# Substitutions in an antibody Fv against a DUF306 protein

The target is a DUF306 domain-containing protein from Algibacter, possibly a single domain of it: MKILSTLLFAMLVITSCGNKPNAEKLSGEFHIISLDQNSELPKNLTITFDAETKKISGFSGCNNFFGSFTVTDGVLQFGQMGSTRKMCAGDANKIETEMLQMLSKVNTFSFENDTLNLKVDDAILLKAKK

The starting Fv, numbered sequentially along its heavy (H:) and light (L:) chains, is: VH: QVQLQESGPGLVAPSQSLSITCTVSGFSLTSYIVNWVRQPPGKGLEWLGMIDAYGITHYNSALKSRLSISKDNSKSQVFLKMNSLHTDDTARYYCAREDDSAMDYWGQGTTLTVSS VL: DIVLTQSPASLSASVGETVTITCRASGNIFNLVAWYQQKQGKSPQLLVYYADNLEDGVPSRFSGSGSGTQYSLKINSLQPEDFGSYYCQHAVTDPFTFGGGTKLEIK

The two are predicted to dock like this:
């Protein structure tokens, strides 16, 4: 009986199963810490993932926004979004437009420790943390 | 005190154009969204469109080809224009201020009758 | 387009009764729902915004509730002045459609 061959097959199977981003961590409220390379942001920008319903919600600088997300084979996509329609002073509506535009481009994600990177291909569009 | 008041022609022939003016007071058109809503006799409310504080417009897709919304901030006036009128356009037409995704103040409305 | 279906279309009730009007959406509207009252021959008036926030000056016998695709307006201890039509409206994406309305009549 060649026990060594069985252990090698088991080890190869284990190592081939673990390369996809952990979609289970897309849950709860994240605070946006950068948009593209801009980290001078209002501190109350958020995105919240509801992993059970696949819904998102958050604050984009002036308004609250709402939508849905899908994760299939490591591909993350946000659906059509709705938002409240307050008119705010200063750059708040501009920041909101930028954040929502970047979310619309997202197609993947990664985690670095507790930092969520929302990405288009290899380019990080948004960083957020709990 | 926030007020909105619509004024329009009352009676118009089919195929003609409608122009209704909403005159507002007690708030600035540079700070609020204004919506247009109509109600045919004995029927429900139908959203027509809106103009935001920046002058950006959104329209009911079923009516978009016939509608135009504009404003003059210095005159505190919002304008609704509708082309190619049908008898089905007979309704009471309202303008309403929007705050936080809801229409908190409404005008009294003006009745349009489209009849030959 | 998101379609709002109100039920019932018509309702008869007596003063002092409690009534509930429902609004079902064809897609998630994320609590972006307003309720309006329209008395005979008058303009609509805002009652509730963001699903459950009562507009200033509206009596506390009115309340809104719901989430996702299903929302309700409840009127406790109905008063003579509450008769009229009620409309829900969503504010998610254009067209910002209304429900078909509910006519509330005195029994």
């Amino acid at each position: 009986m060649k026990i060594l061959s069985t252990l090698l097959f088991a080890m190869l199977v284990i190592t081939s199963c673990g390369n996809k981003p952990n979609a289970e961590k897309l849950s709860g409220e994240f605070h946006i810490i950068s948009l593209d390379q801009n980290s001078e942001l209002p501190k109350n920008l958020t995105i919240t993932f509801d992993a059970e319903t696949k819904k998102i919600s958050g604050f984009s600088g002036c308004n609250n926004f709402f939508g849905s997300f899908t994760v299939t084979d490591g591909v993350l996509q946000f659906g059509q979004m709705g938002s409240t329609r307050k008119m705010c002073a200063g750059d708040a509506n501009k920041i909101e437009t930028e954040m929502l535009q970047m979310l619309s481009k997202v197609n993947t994600f990664s985690f670095e420790n507790d930092t969520l990177n929302l990405k288009v291909d290899d380019a990080i569009l948004l960083k957020a943390k709990k | 005190q926030v007020q909105l008041q619509e004024s329009g022609p009352g009676l118009v022939a089919p195929s003609q154009s409608l122009s209704i003016t909403c005159t507002v007071s007690g708030f600035s058109l540079t700070s609020y969204i204004v919506n247009w809503v109509r109600q045919p006799p004995g029927k429900g409310l139908e959203w027509l469109g809106m103009i935001d504080a920046y002058g950006i417009t959104h329209y009911n897709s079923a009516l978009k080809s016939r509608l135009s919304i504009s404003k003059d901030n210095s005159k505190s006036q919002v304008f609704l224009k509708m082309n190619s009128l049908h008898t089905d356009d007979t309704a009471r037409y309202y303008c309403a201020r929007e705050d936080d995704s809801a229409m908190d103040y409404w005008g009294q409305g003006t009745t349009l009758t489209v009849s030959s | 387009d998101i379609v709002l279906t109100q039920s019932p279309a018509s309702l008869s009730a007596s003063v002092g009764e409690t009534v509930t009007i429902t609004c079902r959406a064809s897609g998630n509207i994320f609590n972006l729902v307003a309720w309006y009252q329209q008395k005979q021959g008058k303009s609509p008036q805002l009652l509730v915004y963001y699903a459950d926030n009562l507009e200033d000056g509206v009596p506390s016998r009115f309340s809104g509730s719901g989430s996702g695709t299903q929302y309700s307006l409840k009127i406790n201890s109905l008063q003579p002045e509450d008769f009229g039509s009620y409309y829900c409206q969503h504010a998610v994406t254009d067209p910002f459609t209304f429900g078909g309305g509910t006519k509330l009549e005195i029994k």

All structures and binding effects here come from computation, so however plausible they seem, they remain unmeasured predictions.

## Variant 1

What follows from changing L:phenylalanine 30 to alanine and L:phenylalanine 96 to tyrosine? L:Phe30 rests against the target's Phe66 and Gly67, and L:Phe96 against its Arg85. (Unprefixed residues always belong to the target.)

The result is a predicted loss, so the starting design remains the current lead. The variant has no reliable pose. Alanine gives up a broad hydrophobic surface and tyrosine adds a hydroxyl that needs room, so either could be responsible.

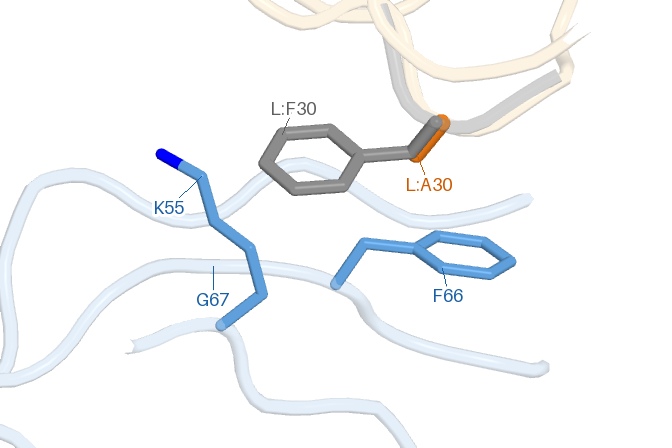
L:Phe30 to alanine near Lys55, Phe66 and Gly67, overlaid on the earlier design's pose, with the old side chain gray, the new one orange and target residues blue. In every panel, a dashed line is a polar contact in that particular model; only those that persist from model to model count as bonds in the text.

## Variant 2

How does the design respond to L:alanine 91 to leucine? The alanine only grazes Ser83 and Arg85.

The modelled interface improves, and this variant becomes the current lead. Leucine grazes the same two residues, so the contacts do not explain the gain.

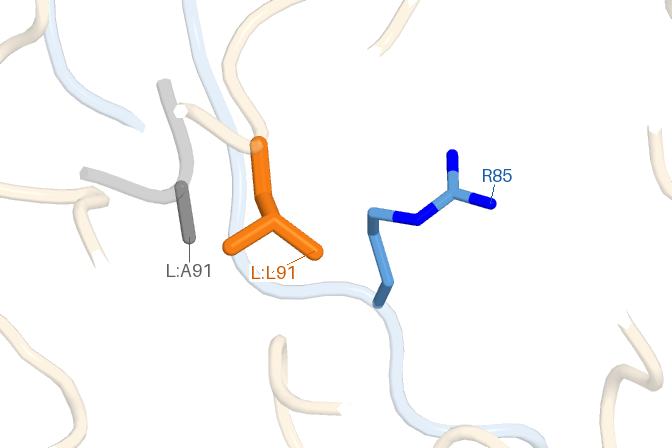
L:Ala91 to leucine, shown with Arg85.

## Variant 3

What comes of pairing H:aspartate 99 to proline with L:phenylalanine 96 to leucine? H:Asp99 has no lasting contact with the target, while L:Phe96 lies against Arg85.

The pair is predicted to boost binding, and both substitutions are kept. H:Pro99 brushes Arg85 and Lys86, and L:Leu96 maintains the packing on Arg85. Proline may stiffen CDR-H3, and leucine may fit more comfortably, but this variant cannot separate their effects.

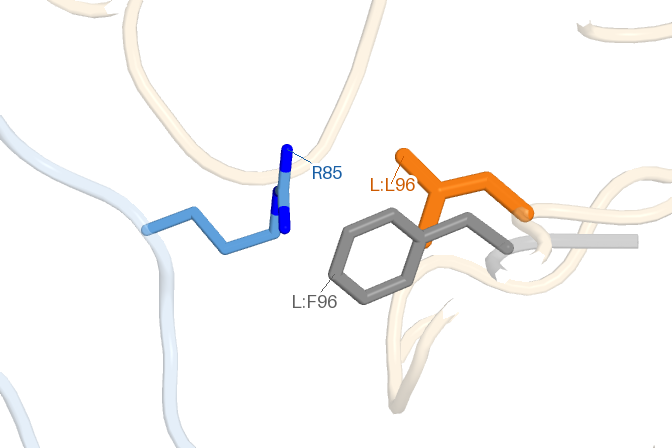
L:Phe96 to leucine, shown with Arg85.

## Variant 4

What if H:isoleucine 33 to glycine accompanies H:aspartate 52 to glutamate? In the current lead, H:Ile33 packs against Arg85 and Met87, and H:Asp52 against Met87.

A large predicted loss follows, and neither substitution is kept. No dependable pose emerges. Glycine may leave a hollow beside two long target side chains, while the longer glutamate could crowd Met87.

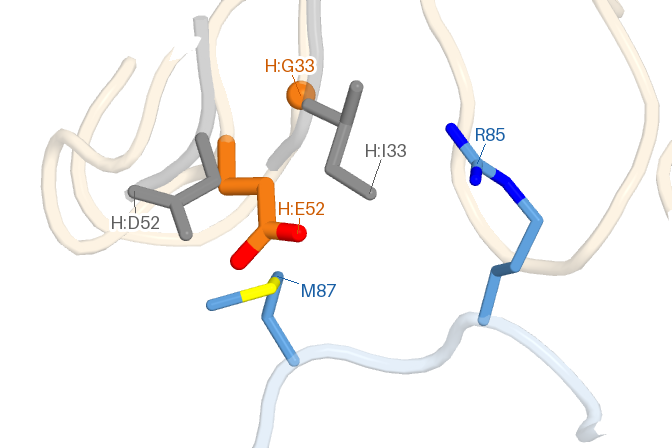
H:Asp52 to glutamate and H:Ile33 to glycine near Arg85 and Met87, overlaid on the earlier design's pose.

## Variant 5

What is the effect of L:threonine 93 to isoleucine? In the current lead, the threonine makes only glancing contact with Gln80.

The modelled interface deteriorates, and the current lead stands. Isoleucine packs against Gln80, yet the extra contact brings no benefit here. Losing a hydroxyl beside a polar residue may offset it.

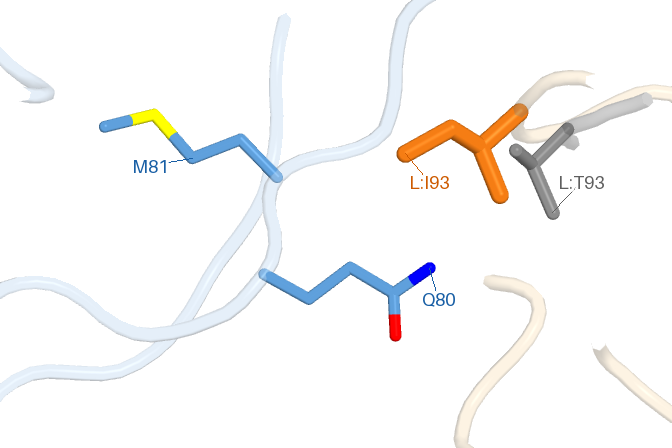
L:Thr93 to isoleucine, shown with Gln80 and Met81.

## Variant 6

How does H:glutamate 98 to tryptophan fare? The glutamate lies against Arg85 and forms a salt bridge with it.

This substitution is predicted to diminish binding sharply and is dropped. The complex can no longer be placed with confidence. Tryptophan removes the negative charge and adds a bulky ring, probably leaving Arg85 both crowded and short of a partner.

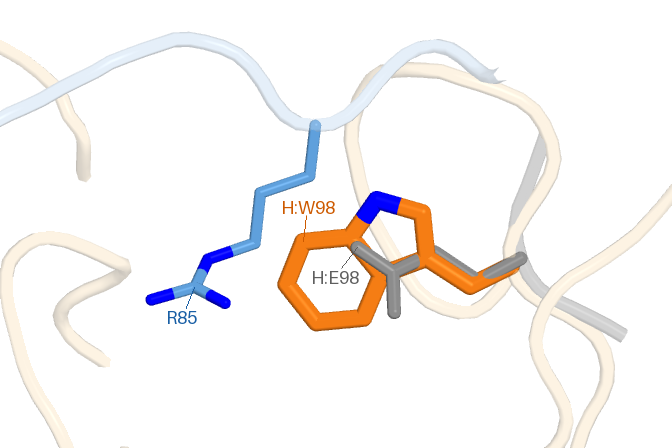
H:Glu98 to tryptophan, shown with Arg85.

## Variant 7

What happens with H:isoleucine 33 to leucine plus H:serine 101 to phenylalanine? H:Ile33 contacts Arg85 and Met87, and H:Ser101 hydrogen-bonds to the backbone of Arg85.

The modelled interface deteriorates badly, leaving the current lead unchanged. The pose becomes uncertain. Phenylalanine cannot make serine's side-chain hydrogen bond and may be too large, although leucine's different branching could also matter.

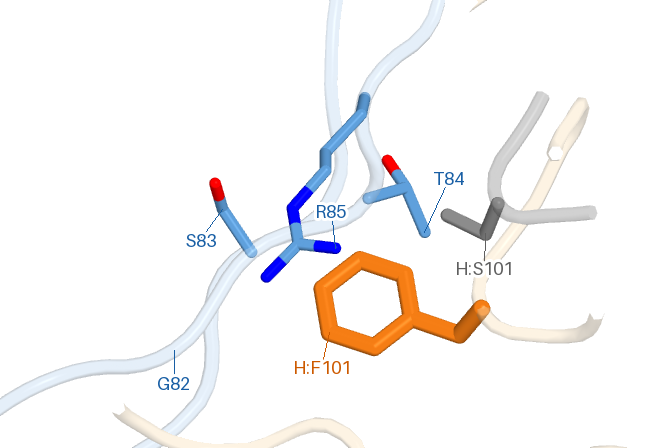
H:Ser101 to phenylalanine, shown with Gly82, Ser83, Thr84 and Arg85.

## Variant 8

What do H:tyrosine 54 to glutamate and L:phenylalanine 30 to leucine do together? H:Tyr54 packs against Met87 and Asn93, and hydrogen-bonds to Asn93 and the Cys88 backbone. L:Phe30 covers Phe66, Gly67 and Gly82.

They bring a large predicted loss and are set aside. No convincing pose is found. Aromatic rings disappear from two separate patches at once, and the lost packing is a plausible cause, though neither substitution can be singled out.

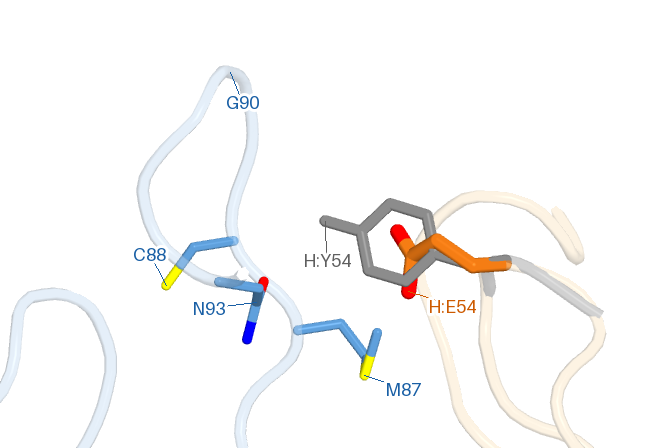
H:Tyr54 to glutamate near Met87, Cys88, Gly90 and Asn93, overlaid on the earlier design's pose.

## Variant 9

Where does combining H:isoleucine 33 to glutamine with L:leucine 96 to tryptophan take the design? Both existing residues pack against Arg85, and H:Ile33 also reaches Met87.

The combination is predicted to diminish binding greatly, so the current lead stays. The model settles on no trustworthy pose. Glutamine makes a hydrophobic contact polar, and tryptophan may overfill the space beside Arg85. H:Ile33 has been replaced only alongside other substitutions, so its own importance remains an inference.

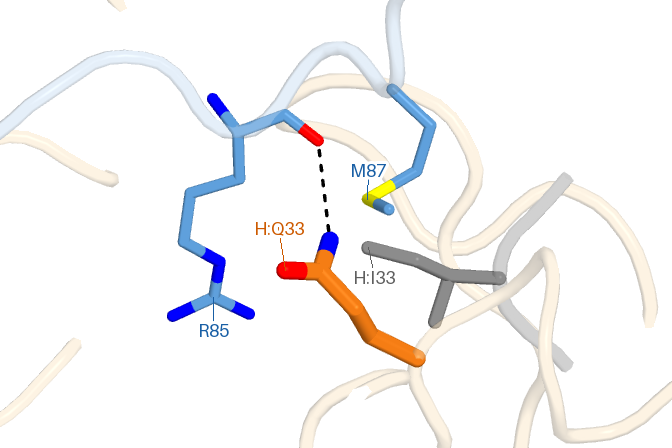
H:Ile33 to glutamine, shown with Arg85 and Met87.

## Variant 10

What does H:serine 101 to asparagine do? The serine hydrogen-bonds to the Arg85 backbone.

The predicted loss is large, and serine is retained. Asparagine hydrogen-bonds to the backbones of Ser83 and Arg85 and packs against Thr84 and Arg85, so the contacts alone do not account for the result. Together with variant 7, it suggests that a larger side chain strains the fit here.

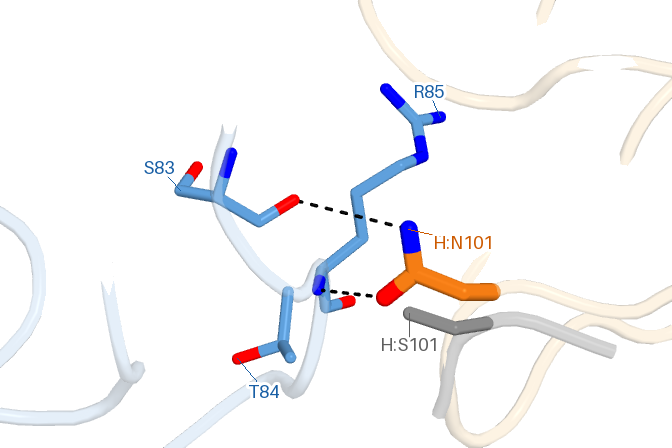
H:Ser101 to asparagine, shown with Ser83, Thr84 and Arg85.

## Variant 11

How do L:valine 92 to phenylalanine and L:threonine 93 to isoleucine perform as a pair? The valine just reaches Gly82, and the threonine just reaches Gln80.

They give a predicted gain, and both enter the current lead. L:Phe92 packs against Phe66, Met81 and Gly82, L:Ile93 against Gln80, and L:Phe30 now also contacts Lys55. Because isoleucine alone was unfavorable in variant 5, the benefit likely depends on the new ring covering this largely nonpolar patch.

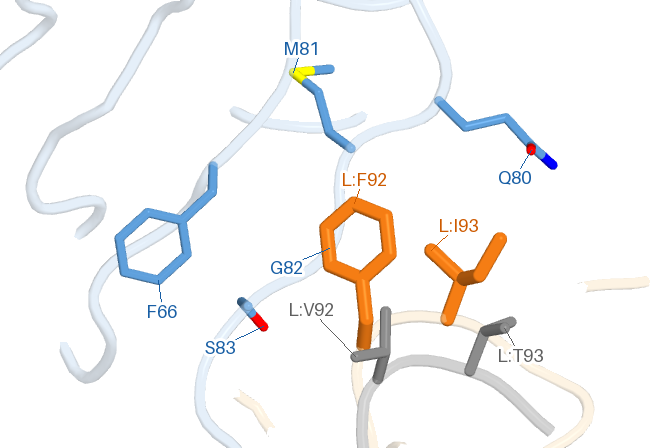
L:Val92 to phenylalanine and L:Thr93 to isoleucine, shown with Phe66, Gln80, Met81, Gly82 and Ser83.

## Variant 12

What results from H:proline 99 to aspartate, which restores the starting residue? The proline lightly touches Arg85 and Lys86.

The reversal is predicted to diminish binding, so proline stays. Aspartate makes no persistent target contact, although L:Leu32 picks up Thr84. This single substitution supports a contribution from proline in variant 3, perhaps through loop shape.

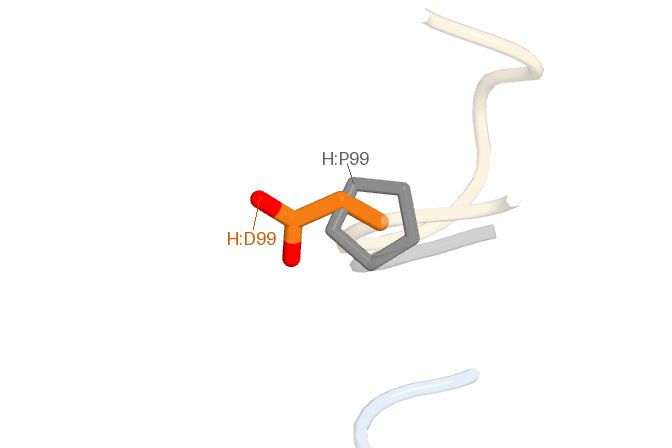
H:Pro99 to aspartate, with no target residue close enough to be drawn.

## Variant 13

What follows from H:serine 31 to valine together with H:asparagine 35 to phenylalanine? H:Ser31 skims Met87, and H:Asn35 skims Arg85.

The modelled interface deteriorates severely, and both are discarded. Valine still only skims Met87, phenylalanine finds no steady target contact, and L:Leu32 loses its packing on Ser83. H:Asn35 typically lies near the junction of the two chains, so a ring there might shift them, but the substitutions are not tested separately.

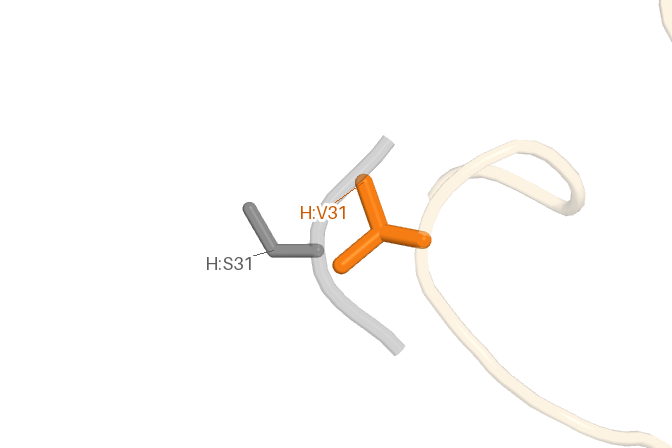
H:Ser31 to valine, with no target residue close enough to be drawn.

## Variant 14

How does the design respond to L:aspartate 94 to asparagine? In the current lead, the aspartate forms a salt bridge with Arg85.

The substitution is predicted to boost binding and is carried forward. Asparagine hydrogen-bonds to Arg85, H:Asp100 gains a hydrogen bond to the Arg85 backbone, and the backbones of L:Phe92 and Ser83 form another. With H:Glu98 already pairing with the arginine, a neutral partner may let the loops settle more closely.

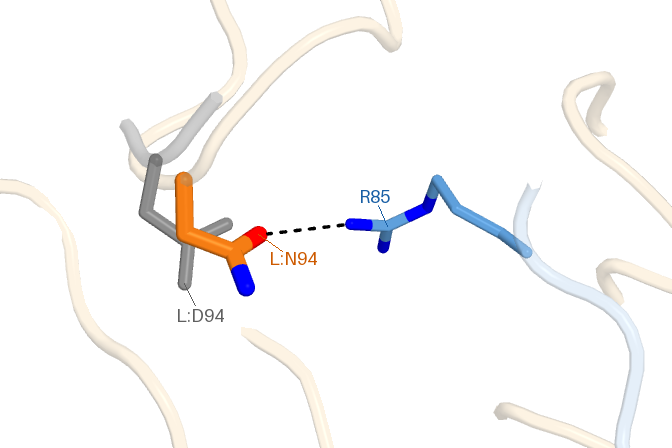
L:Asp94 to asparagine, shown with Arg85.

## Variant 15

What comes of L:asparagine 94 to phenylalanine? The asparagine hydrogen-bonds to Arg85.

The outcome is a predicted loss, so asparagine remains. Phenylalanine packs against Arg85 without a hydrogen bond, and the new bonds made by H:Asp100 and L:Phe92 disappear. Removing the charge is apparently not enough: this position seems to suit a small, neutral, polar side chain.

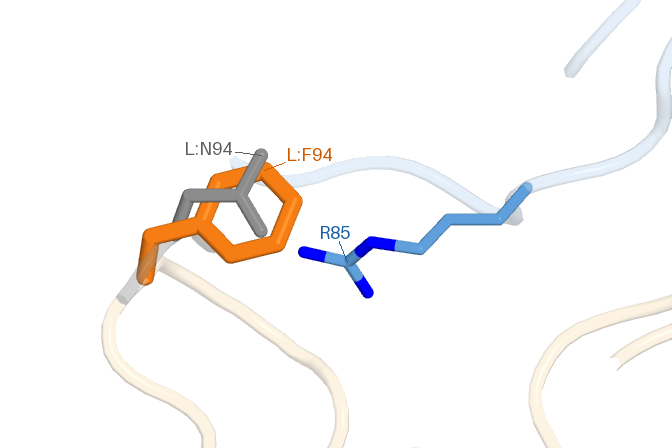
L:Asn94 to phenylalanine, shown with Arg85.

## The resulting design

Variant 14 is the best overall, with a large predicted gain over the start and a confidently modelled interface. It carries H:Pro99, L:Leu91, L:Phe92, L:Ile93, L:Asn94 and L:Leu96.

Its sequence is: VH: QVQLQESGPGLVAPSQSLSITCTVSGFSLTSYIVNWVRQPPGKGLEWLGMIDAYGITHYNSALKSRLSISKDNSKSQVFLKMNSLHTDDTARYYCAREPDSAMDYWGQGTTLTVSS VL: DIVLTQSPASLSASVGETVTITCRASGNIFNLVAWYQQKQGKSPQLLVYYADNLEDGVPSRFSGSGSGTQYSLKINSLQPEDFGSYYCQHLFINPLTFGGGTKLEIK

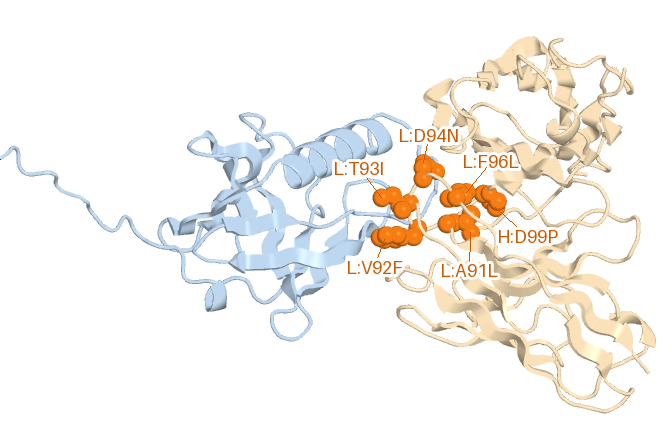
The whole final complex, with the target pale blue, the binder pale orange and side chains that differ from the start as orange spheres.

## What this target wants from a binder

The predictions favor a close fit around the target loop from Gln80 to Cys88, centered on Arg85. That arginine is best served by an acid at H:Glu98, a neutral hydrogen-bonding partner at L:Asn94, and aliphatic packing from H:Ile33 and L:Leu96. H:Ser101 and H:Asp100 hold its backbone, and proline is preferred at neighboring H:Pro99.

On either side, the best models use aromatic rings. H:Tyr54 combines packing on Met87 with hydrogen bonds to Cys88 and Asn93, while L:Phe30 and L:Phe92 cover the patch around Phe66. L:Leu91 is favored for unclear reasons, and L:Ile93 appears in a gain only alongside L:Phe92.

The predictions argue against enlarging H:Ser101 or placing bulky rings at H:Glu98 or L:Asn94. Paired substitutions also suggest caution about replacing H:Ile33, H:Tyr54 or L:Phe30, or adding bulk at H:Asn35 or L:Leu96. Extra contacts or an extra salt bridge do not by themselves ensure a predicted gain.